# Side-chain chemistry at a nanobody interface with a DUF86 protein

A leucine in a loop between helices is the most distinctive residue of this site on a DUF86 domain-containing protein from Campylobacterales. The binder, a nanobody (VHH), surrounds it with framework and CDR side chains. All structures and outcomes described here are model predictions, and none has been measured.

Target sequence: MSNSLLCDKLQDILEAIEIVQNRTVSILTPDKFTDSDDGLVLFDSILMRLQTIGETLKSIEKSDSVFFAKFADSDIEGAIKLRDIISHHYADINPAIVFDICKNHLDQLKSKIQTMLNEACR

Starting nanobody: QVQLVESGGGLVQAGGSLRLSCAASGSISRITDMGWYRQAPGKERELVAAISLGNDYTYYADSVKGRFTISRDNAKNTVYLQMNSLKPEDTAVYYCAADGKGSPYLYWGQGTQVTVSS

Structure prediction before any mutation:
């Protein structure tokens, strides 16, 4: 059995993280998400990518549970929980929490995904 | 059209303190937020602290919380970064940045070196 599907899912997660980071690199405060129509569009796009990251991680947990268990930690579990919150409580999401995730947590998650990629894509 | 000038960098021993200043000039009426990024050798630039000029919001990276304090003096169009309990891992070039409403780009200062020796 090839690991190609697992590798593809991990690459998709990495790409989504990089898109979020690129789109938020110039944001200094969470007010930017809500102070204009362009900011709201940006905020919605960030939420969609964060939701996709969590969905893809959940898919890996289901399809590759032994592999997933080797790497599961608070960063990965947090990403999956955020996906659940976005899916069910979209209107109640605090922009400051999303901002903190983008600025304080995505680098750690990205590093974890790259480690998983190195194992799965060999 | 916005100019940002940093000052206050230098060499300090671990456990020491520095205060960085960033003075803004030019077309500053639309600036809504200011902050400090840092870039260590071989690493990507990271947001260290930011302050809203219109409300009381502040942001701190987890790595500096409790040690660094951002503040502003709106009369002087200046923000400050008080850096206490400095560690060798705080060694970086520190850049002042400013954001304006509707702008897709940050304004950047030239950077100031902070070196923390063990």
């Amino acid at each position: 059995m090839s690991n190609s599907l697992l590798c593809d899912k991990l690459q998709d997660i990495l790409e989504a993280i990089e898109i979020v980071q690129n789109r938020t690199v110039s944001i200094l405060t969470p007010d930017k998400f809500t102070d204009s129509d362009d900011g709201l569009v940006l905020f919605d796009s960030i939420l969609m990518r964060l939701q996709t990251i969590g969905e893809t991680l959940k898919s890996i947990e289901k399809s590759d549970s032994v592999f997933f268990a080797k790497f599961a930690d608070s960063d990965i579990e947090g990403a999956i929980k955020l996906r659940d919150i976005i899916s069910h409580h979209y209107a109640d999401i605090n922009p400051a929490i999303v901002f903190d995730i983008c600025k304080n947590h995505l680098d750690q998650l990205k590093s974890k995904i790259q480690t998983m990629l190195n194992e799965a894509c060999r | 059209q916005v100019q940002l000038v940093e000052s206050g960098g230098g060499l300090v021993q671990a456990g020491g303190s520095l205060r960085l200043s960033c003075a803004a000039s030019g077309s500053i009426s639309r600036i809504t937020d200011m902050g400090w990024y840092r870039q260590a050798p071989g690493k990507e630039r990271e947001l260290v602290a930011a302050i809203s000029l219109g409300n009381d919001y502040t942001y701190y990276a987890d790595s500096v919380k409790g040690r660094f304090t951002i503040s502003r003096d709106n009369a002087k169009n200046t923000v400050y970064l008080q850096m206490n309990s400095l560690k060798p891992e705080d060694t970086a070039v520190y850049y002042c940045a400013a954001d304006g409403k509707g702008s897709p780009y940050l304004y950047w200062g030239q950077g100031t070196q902070v070196t923390v020796s063990s």

Numbering is sequential along each chain, without an antibody scheme. The leucine is target L28, enclosed by binder D33, Y37, L47, A50, D99 and L106. Binder D99 also forms a salt bridge with target K32, while binder Y59 lies against target F99, K103 and N104. All replacements are in the binder, and each mutant is compared with the template, the best design so far.

## 1. A50I

The grip of the A50I mutant on the target is predicted to loosen greatly. Binder A50, in CDR2, sets its methyl group against target L28, whereas the isoleucine mutant has no reliable bound arrangement. A branched side chain probably crowds the space that L28 occupies, so alanine stays.

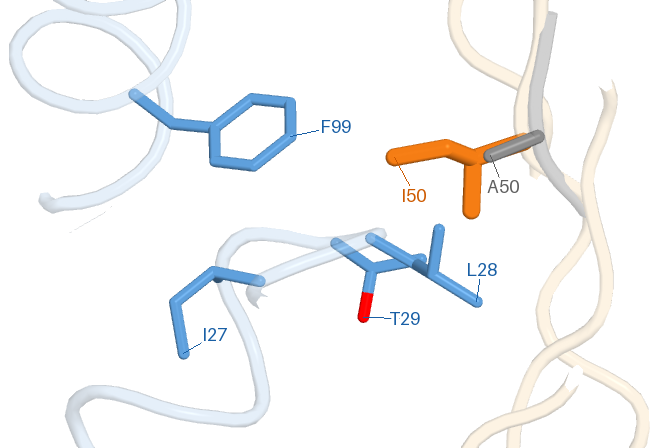
A50I overlaid on the template's pose near target I27, L28, T29 and F99, with the old side chain gray, the new one orange and target residues blue. Dashes in these pictures mark polar contacts in a single prediction; the discussion ignores those that don't recur across predictions.

## 2. P104M

The complex bearing P104M is likely tighter than the template's. Binder P104, in CDR3, has no lasting target contact, while methionine just reaches target D38. So light a touch explains little, and removing proline's backbone constraint may also contribute. M104 enters the template.

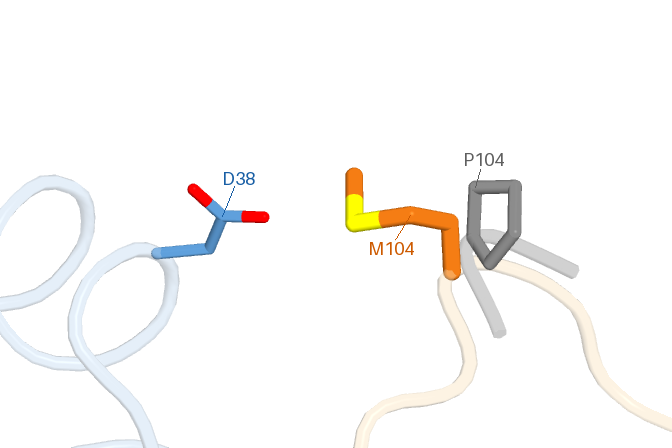
P104M beside target D38.

## 3. Y59R+L106F

Y59R+L106F is predicted to hurt binding severely. Binder Y59, in CDR2, rests on target F99, K103 and N104 and hydrogen-bonds to the last, while binder L106, in CDR3, covers target S26 and L28. The mutant cannot be placed with confidence. Arginine brings positive charge toward target K103 and phenylalanine adds bulk beside L28, so either could be responsible. Neither is kept.

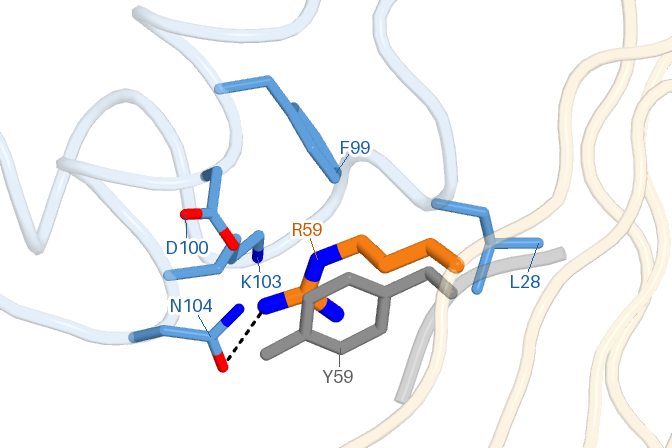
Y59R with target L28, F99, D100, K103 and N104.

## 4. G100L

When G100L is introduced, the modelled complex is about as tight as before. Binder position 100, in CDR3, makes a backbone hydrogen bond to target K32 as either glycine or leucine. The added side chain finds no partner, which plausibly explains the indifference. Glycine remains.

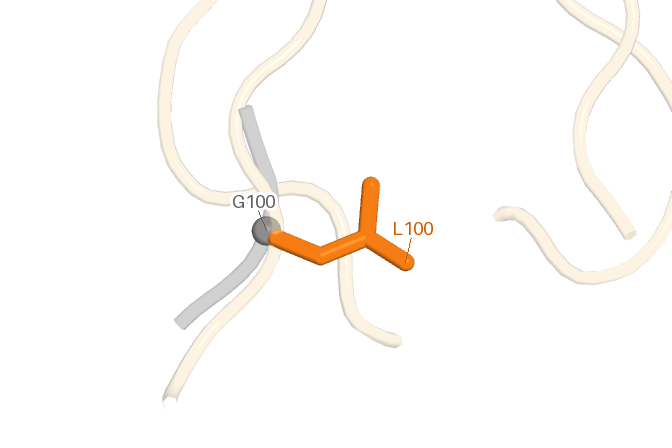
G100L, with no target residue near enough to draw.

## 5. T58R+M104L

T58R+M104L helps predicted binding. Binder position 58, in CDR2, makes no sustained contact with either side chain. At binder position 104, methionine only grazes target D38, but leucine settles against target D38, G39 and L42, and binder D99 gains packing with target K32. Leucine's compact branch may suit the helix surface exposed at the glycine, although this pair alone cannot assign credit. Both replacements are carried forward.

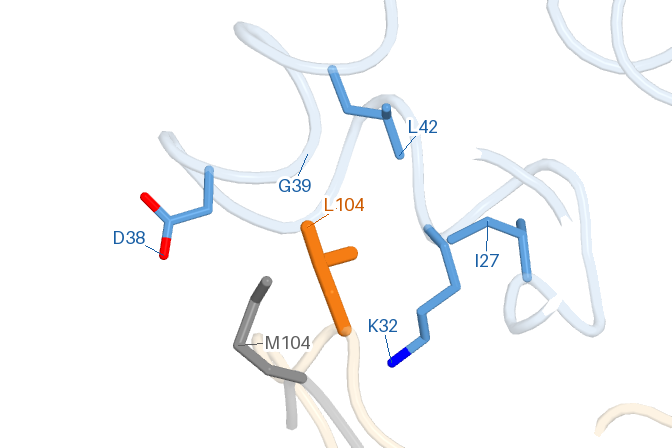
M104L among target I27, K32, D38, G39 and L42.

## 6. Y57L+Y59R

The interface of Y57L+Y59R is likely far poorer than the template's. Binder Y57, in CDR2, lies on target T29 and P30, and binder Y59 covers target F99, K103 and N104. Without the two rings, no convincing complex emerges. Aromatic faces stack well on proline and phenylalanine, so either loss could matter, though Y59R is shared with mutant 3. Both tyrosines stay.

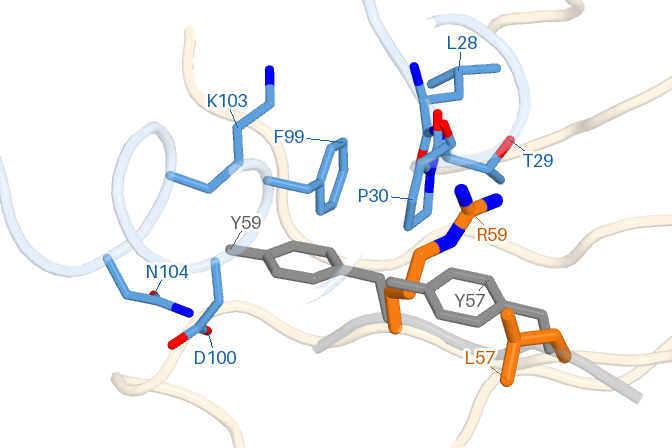
Y57L+Y59R overlaid on the template's pose near target T29, P30, F99, K103 and N104.

## 7. Y59I+A98M

With Y59I+A98M, the predicted grip slackens sharply, and the binder's position becomes uncertain. Isoleucine is nonpolar but lacks the flat face and hydroxyl that binder Y59 offers target F99, K103 and N104. Binder A98, in CDR3, only brushes target L28, and methionine may overfill that space. The effects cannot be separated, and the template stands.

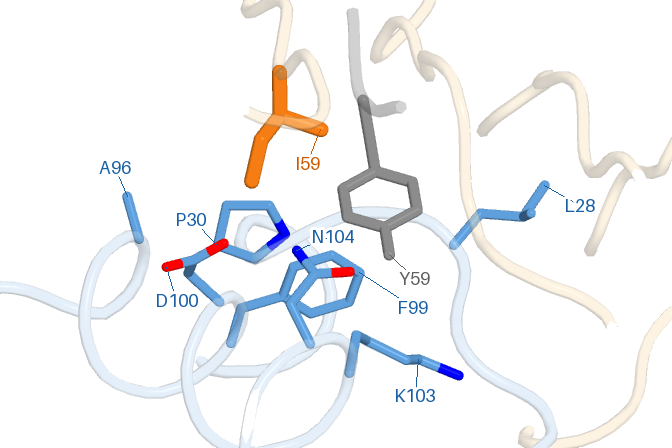
Y59I with target F99, K103, N104 and their neighbours.

## 8. D33E+D99L

The complex bearing D33E+D99L is likely much looser, with no dependable binding geometry. Binder D33, in CDR1, contacts target L28 and hydrogen-bonds to target T29, a fit that the longer glutamate may disturb. Leucine at binder position 99, in CDR3, cannot reproduce the salt bridge with target K32. Either change could account for the loss, and both aspartates remain.

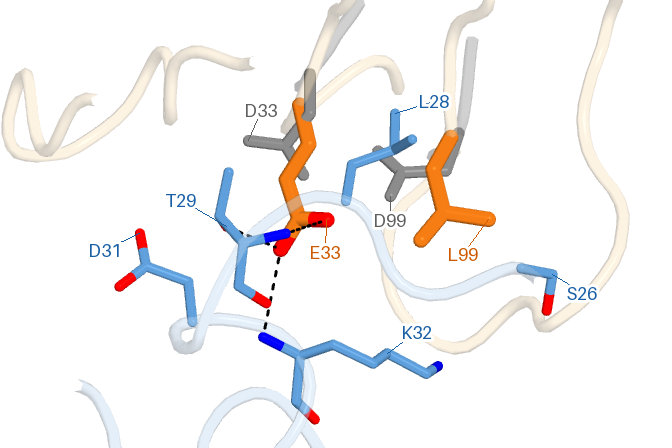
D33E+D99L near target L28, T29, D31 and K32.

## 9. R58T+G100L

R58T+G100L seems to matter little for predicted binding. Binder position 58 stays clear of the target, and binder position 100 keeps its backbone bond to target K32. Since G100L alone is neutral, R58 appears dispensable, which points to M104L as the source of the gain in mutant 5. The template retains R58 and G100.

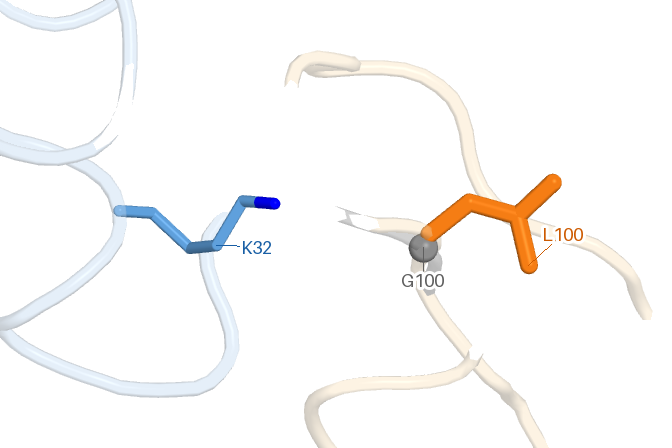
G100L beside target K32.

## 10. S52L+Y59A

When S52L+Y59A is introduced, the computed complex is far weaker and has no well-defined arrangement. Binder S52, in CDR2, sits at the edge of target T29, where leucine may be too large. Alanine at binder position 59 removes the ring and hydroxyl that meet target F99, K103 and N104. Every mutant lacking Y59 fares badly, which suggests dependence on it, although each carries a second change. Both replacements are discarded.

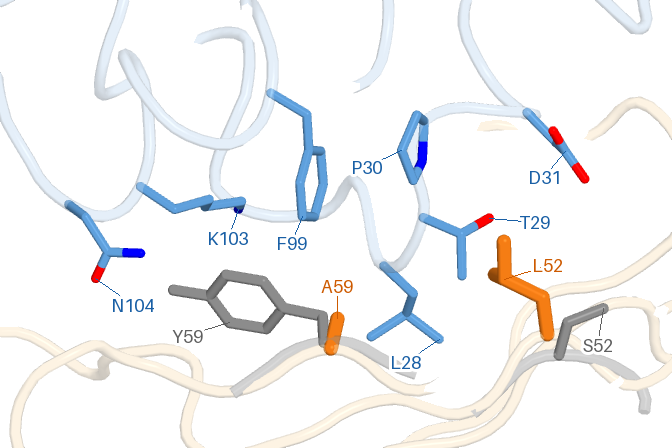
S52L+Y59A overlaid on the template's pose near target T29, F99, K103 and N104.

## 11. M34V+L104S

M34V+L104S hurts predicted binding. Binder position 34, in CDR1, only skims target L28 with either side chain, but serine at binder position 104 gives up leucine's contacts with target D38, G39 and L42. Binder D62 gains a hydrogen bond to target N104, while binder D33 approaches the like charge of target D31. Lost nonpolar packing is the likeliest cause, and the pair is dropped.

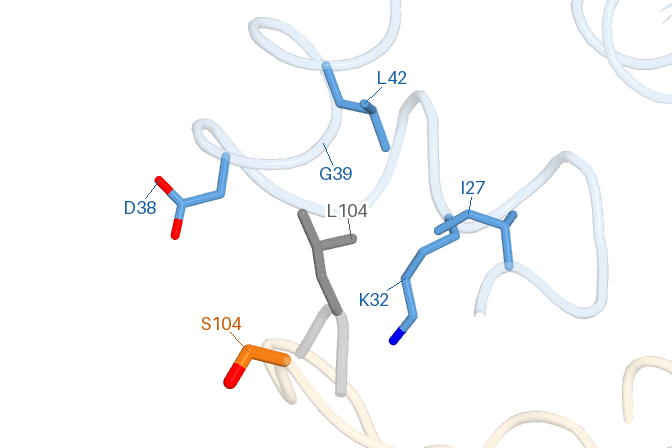
L104S with target I27, K32, D38, G39 and L42.

## 12. D33N

The D33N interface is likely about equal to the template's. Asparagine preserves the packing of binder position 33 on target L28 and T29, keeps the hydrogen bond to T29 and adds one to target D31. Size and hydrogen bonding therefore seem more important here than charge. The extra bond brings no evident gain, and D33 stays.

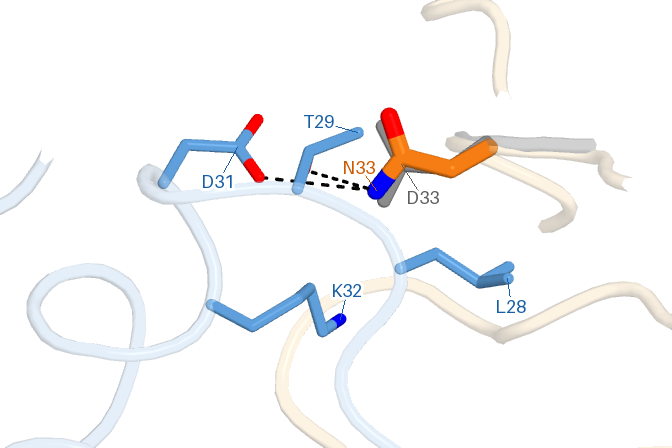
D33N near target L28, T29, D31 and K32.

## 13. D99Y

The grip of the D99Y mutant is expected to loosen drastically, and no credible bound orientation is found. Binder D99 sits against target L28 and K32 and pairs with the lysine's charge. Tyrosine removes the carboxylate and adds a large ring. Together with mutant 8, this suggests a need for a small acidic residue, though charge and size are not tested separately. D99 is retained.

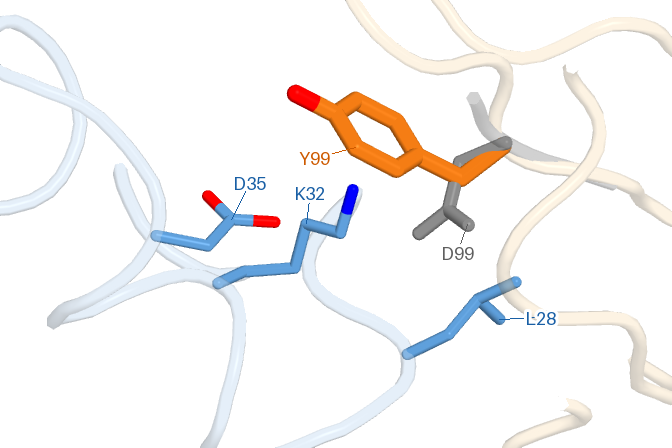
D99Y overlaid on the template's pose near target L28, K32 and D35.

## 14. S103L

The complex bearing S103L is likely looser than the template's. Binder S103, in CDR3, lies at the fringe of target K32. The leucine mutant makes a backbone hydrogen bond to that lysine, but neighbouring binder L104 loses touch with target L42. The larger side chain may shift the loop unfavourably, so serine is kept.

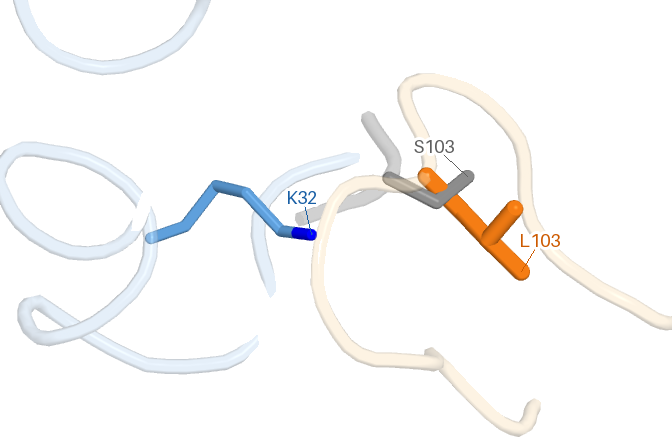
S103L beside target K32.

## 15. D56G

D56G seems to make little difference to predicted binding. Neither aspartate nor glycine at binder position 56, in CDR2, engages the target steadily, so removing the charge costs no direct interaction. The template is unchanged.

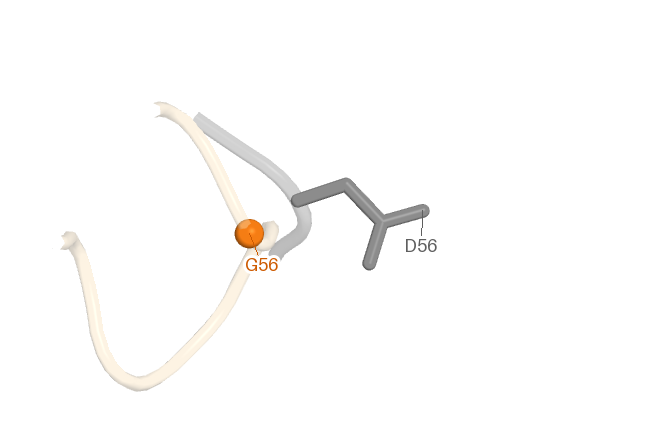
D56G, with no target residue within drawing distance.

## 16. T32A+M34V

When T32A+M34V is introduced, the modelled complex is tighter. These binder CDR1 positions stay in marginal contact with target K32 and L28, respectively, while binder L104 gains packing on target K32 and loses it on target L42. The contacts do not clearly explain the gain, and neither replacement is tested alone. The result does suggest that L104S drives the decline in mutant 11, and that losing L42 cannot fully explain mutant 14. Both replacements join the template.

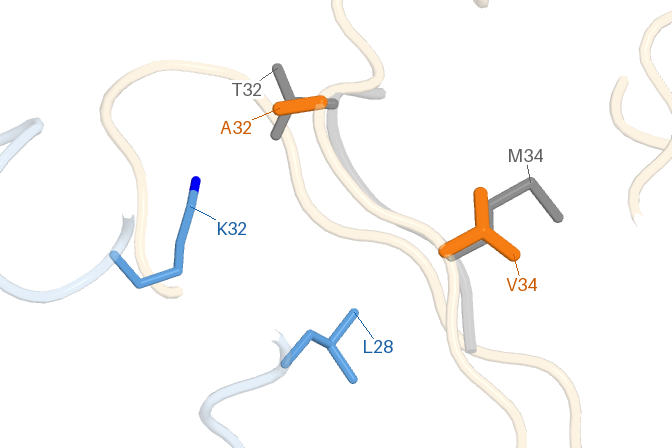
T32A+M34V near target L28 and K32.

## 17. G100L+Y105D

G100L+Y105D leaves predicted binding essentially unchanged. Binder position 100 again holds target K32 through its backbone, and binder position 105, in CDR3, has no persistent contact as tyrosine or aspartate. Neither side chain appears to serve the interface, and the pair is not adopted.

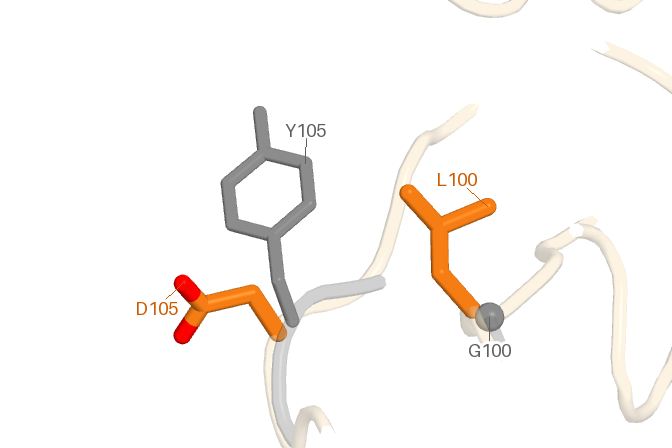
G100L+Y105D, with no target residue close enough to show.

## What the target wants from a binder

The best design is mutant 16, which differs from the start by T32A+M34V+T58R+P104L. It is predicted to bind far better than the start, with moderate confidence in the modelled interface.

Final nanobody: QVQLVESGGGLVQAGGSLRLSCAASGSISRIADVGWYRQAPGKERELVAAISLGNDYRYYADSVKGRFTISRDNAKNTVYLQMNSLKPEDTAVYYCAADGKGSLYLYWGQGTQVTVSS

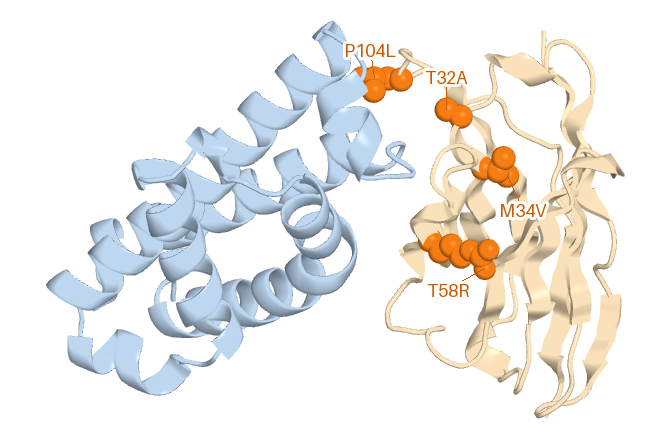
The final complex, with the target pale blue, the binder pale orange and side chains differing from the start as orange spheres.

The predictions favor a close enclosure of target L28 by binder Y37, L47, A50 and L106, with position 50 kept small. Target K32 calls for acidic and backbone partners. Binder D99 supplies a salt bridge, as does D33 in the final design, and G100 and S103 add backbone hydrogen bonds. Binder position 33 suits a short polar side chain that can bond to target T29, and it accepts asparagine on an earlier template.

The models also favor leucine at binder position 104, against target K32, D38 and G39, and the combination of binder A32 and V34. Tyrosines at binder positions 57 and 59 are best retained over target P30 and the F99, K103 and N104 patch, although that evidence comes only from paired replacements.

The changes to avoid, on these predictions, are extra bulk at binder positions 50 and 103, nonpolar or aromatic substitutes for D99, removal of Y59, and a small polar residue at 104. Binder positions 56, 58, 100 and 105 appear tolerant of the replacements tried, but offer no clear gain.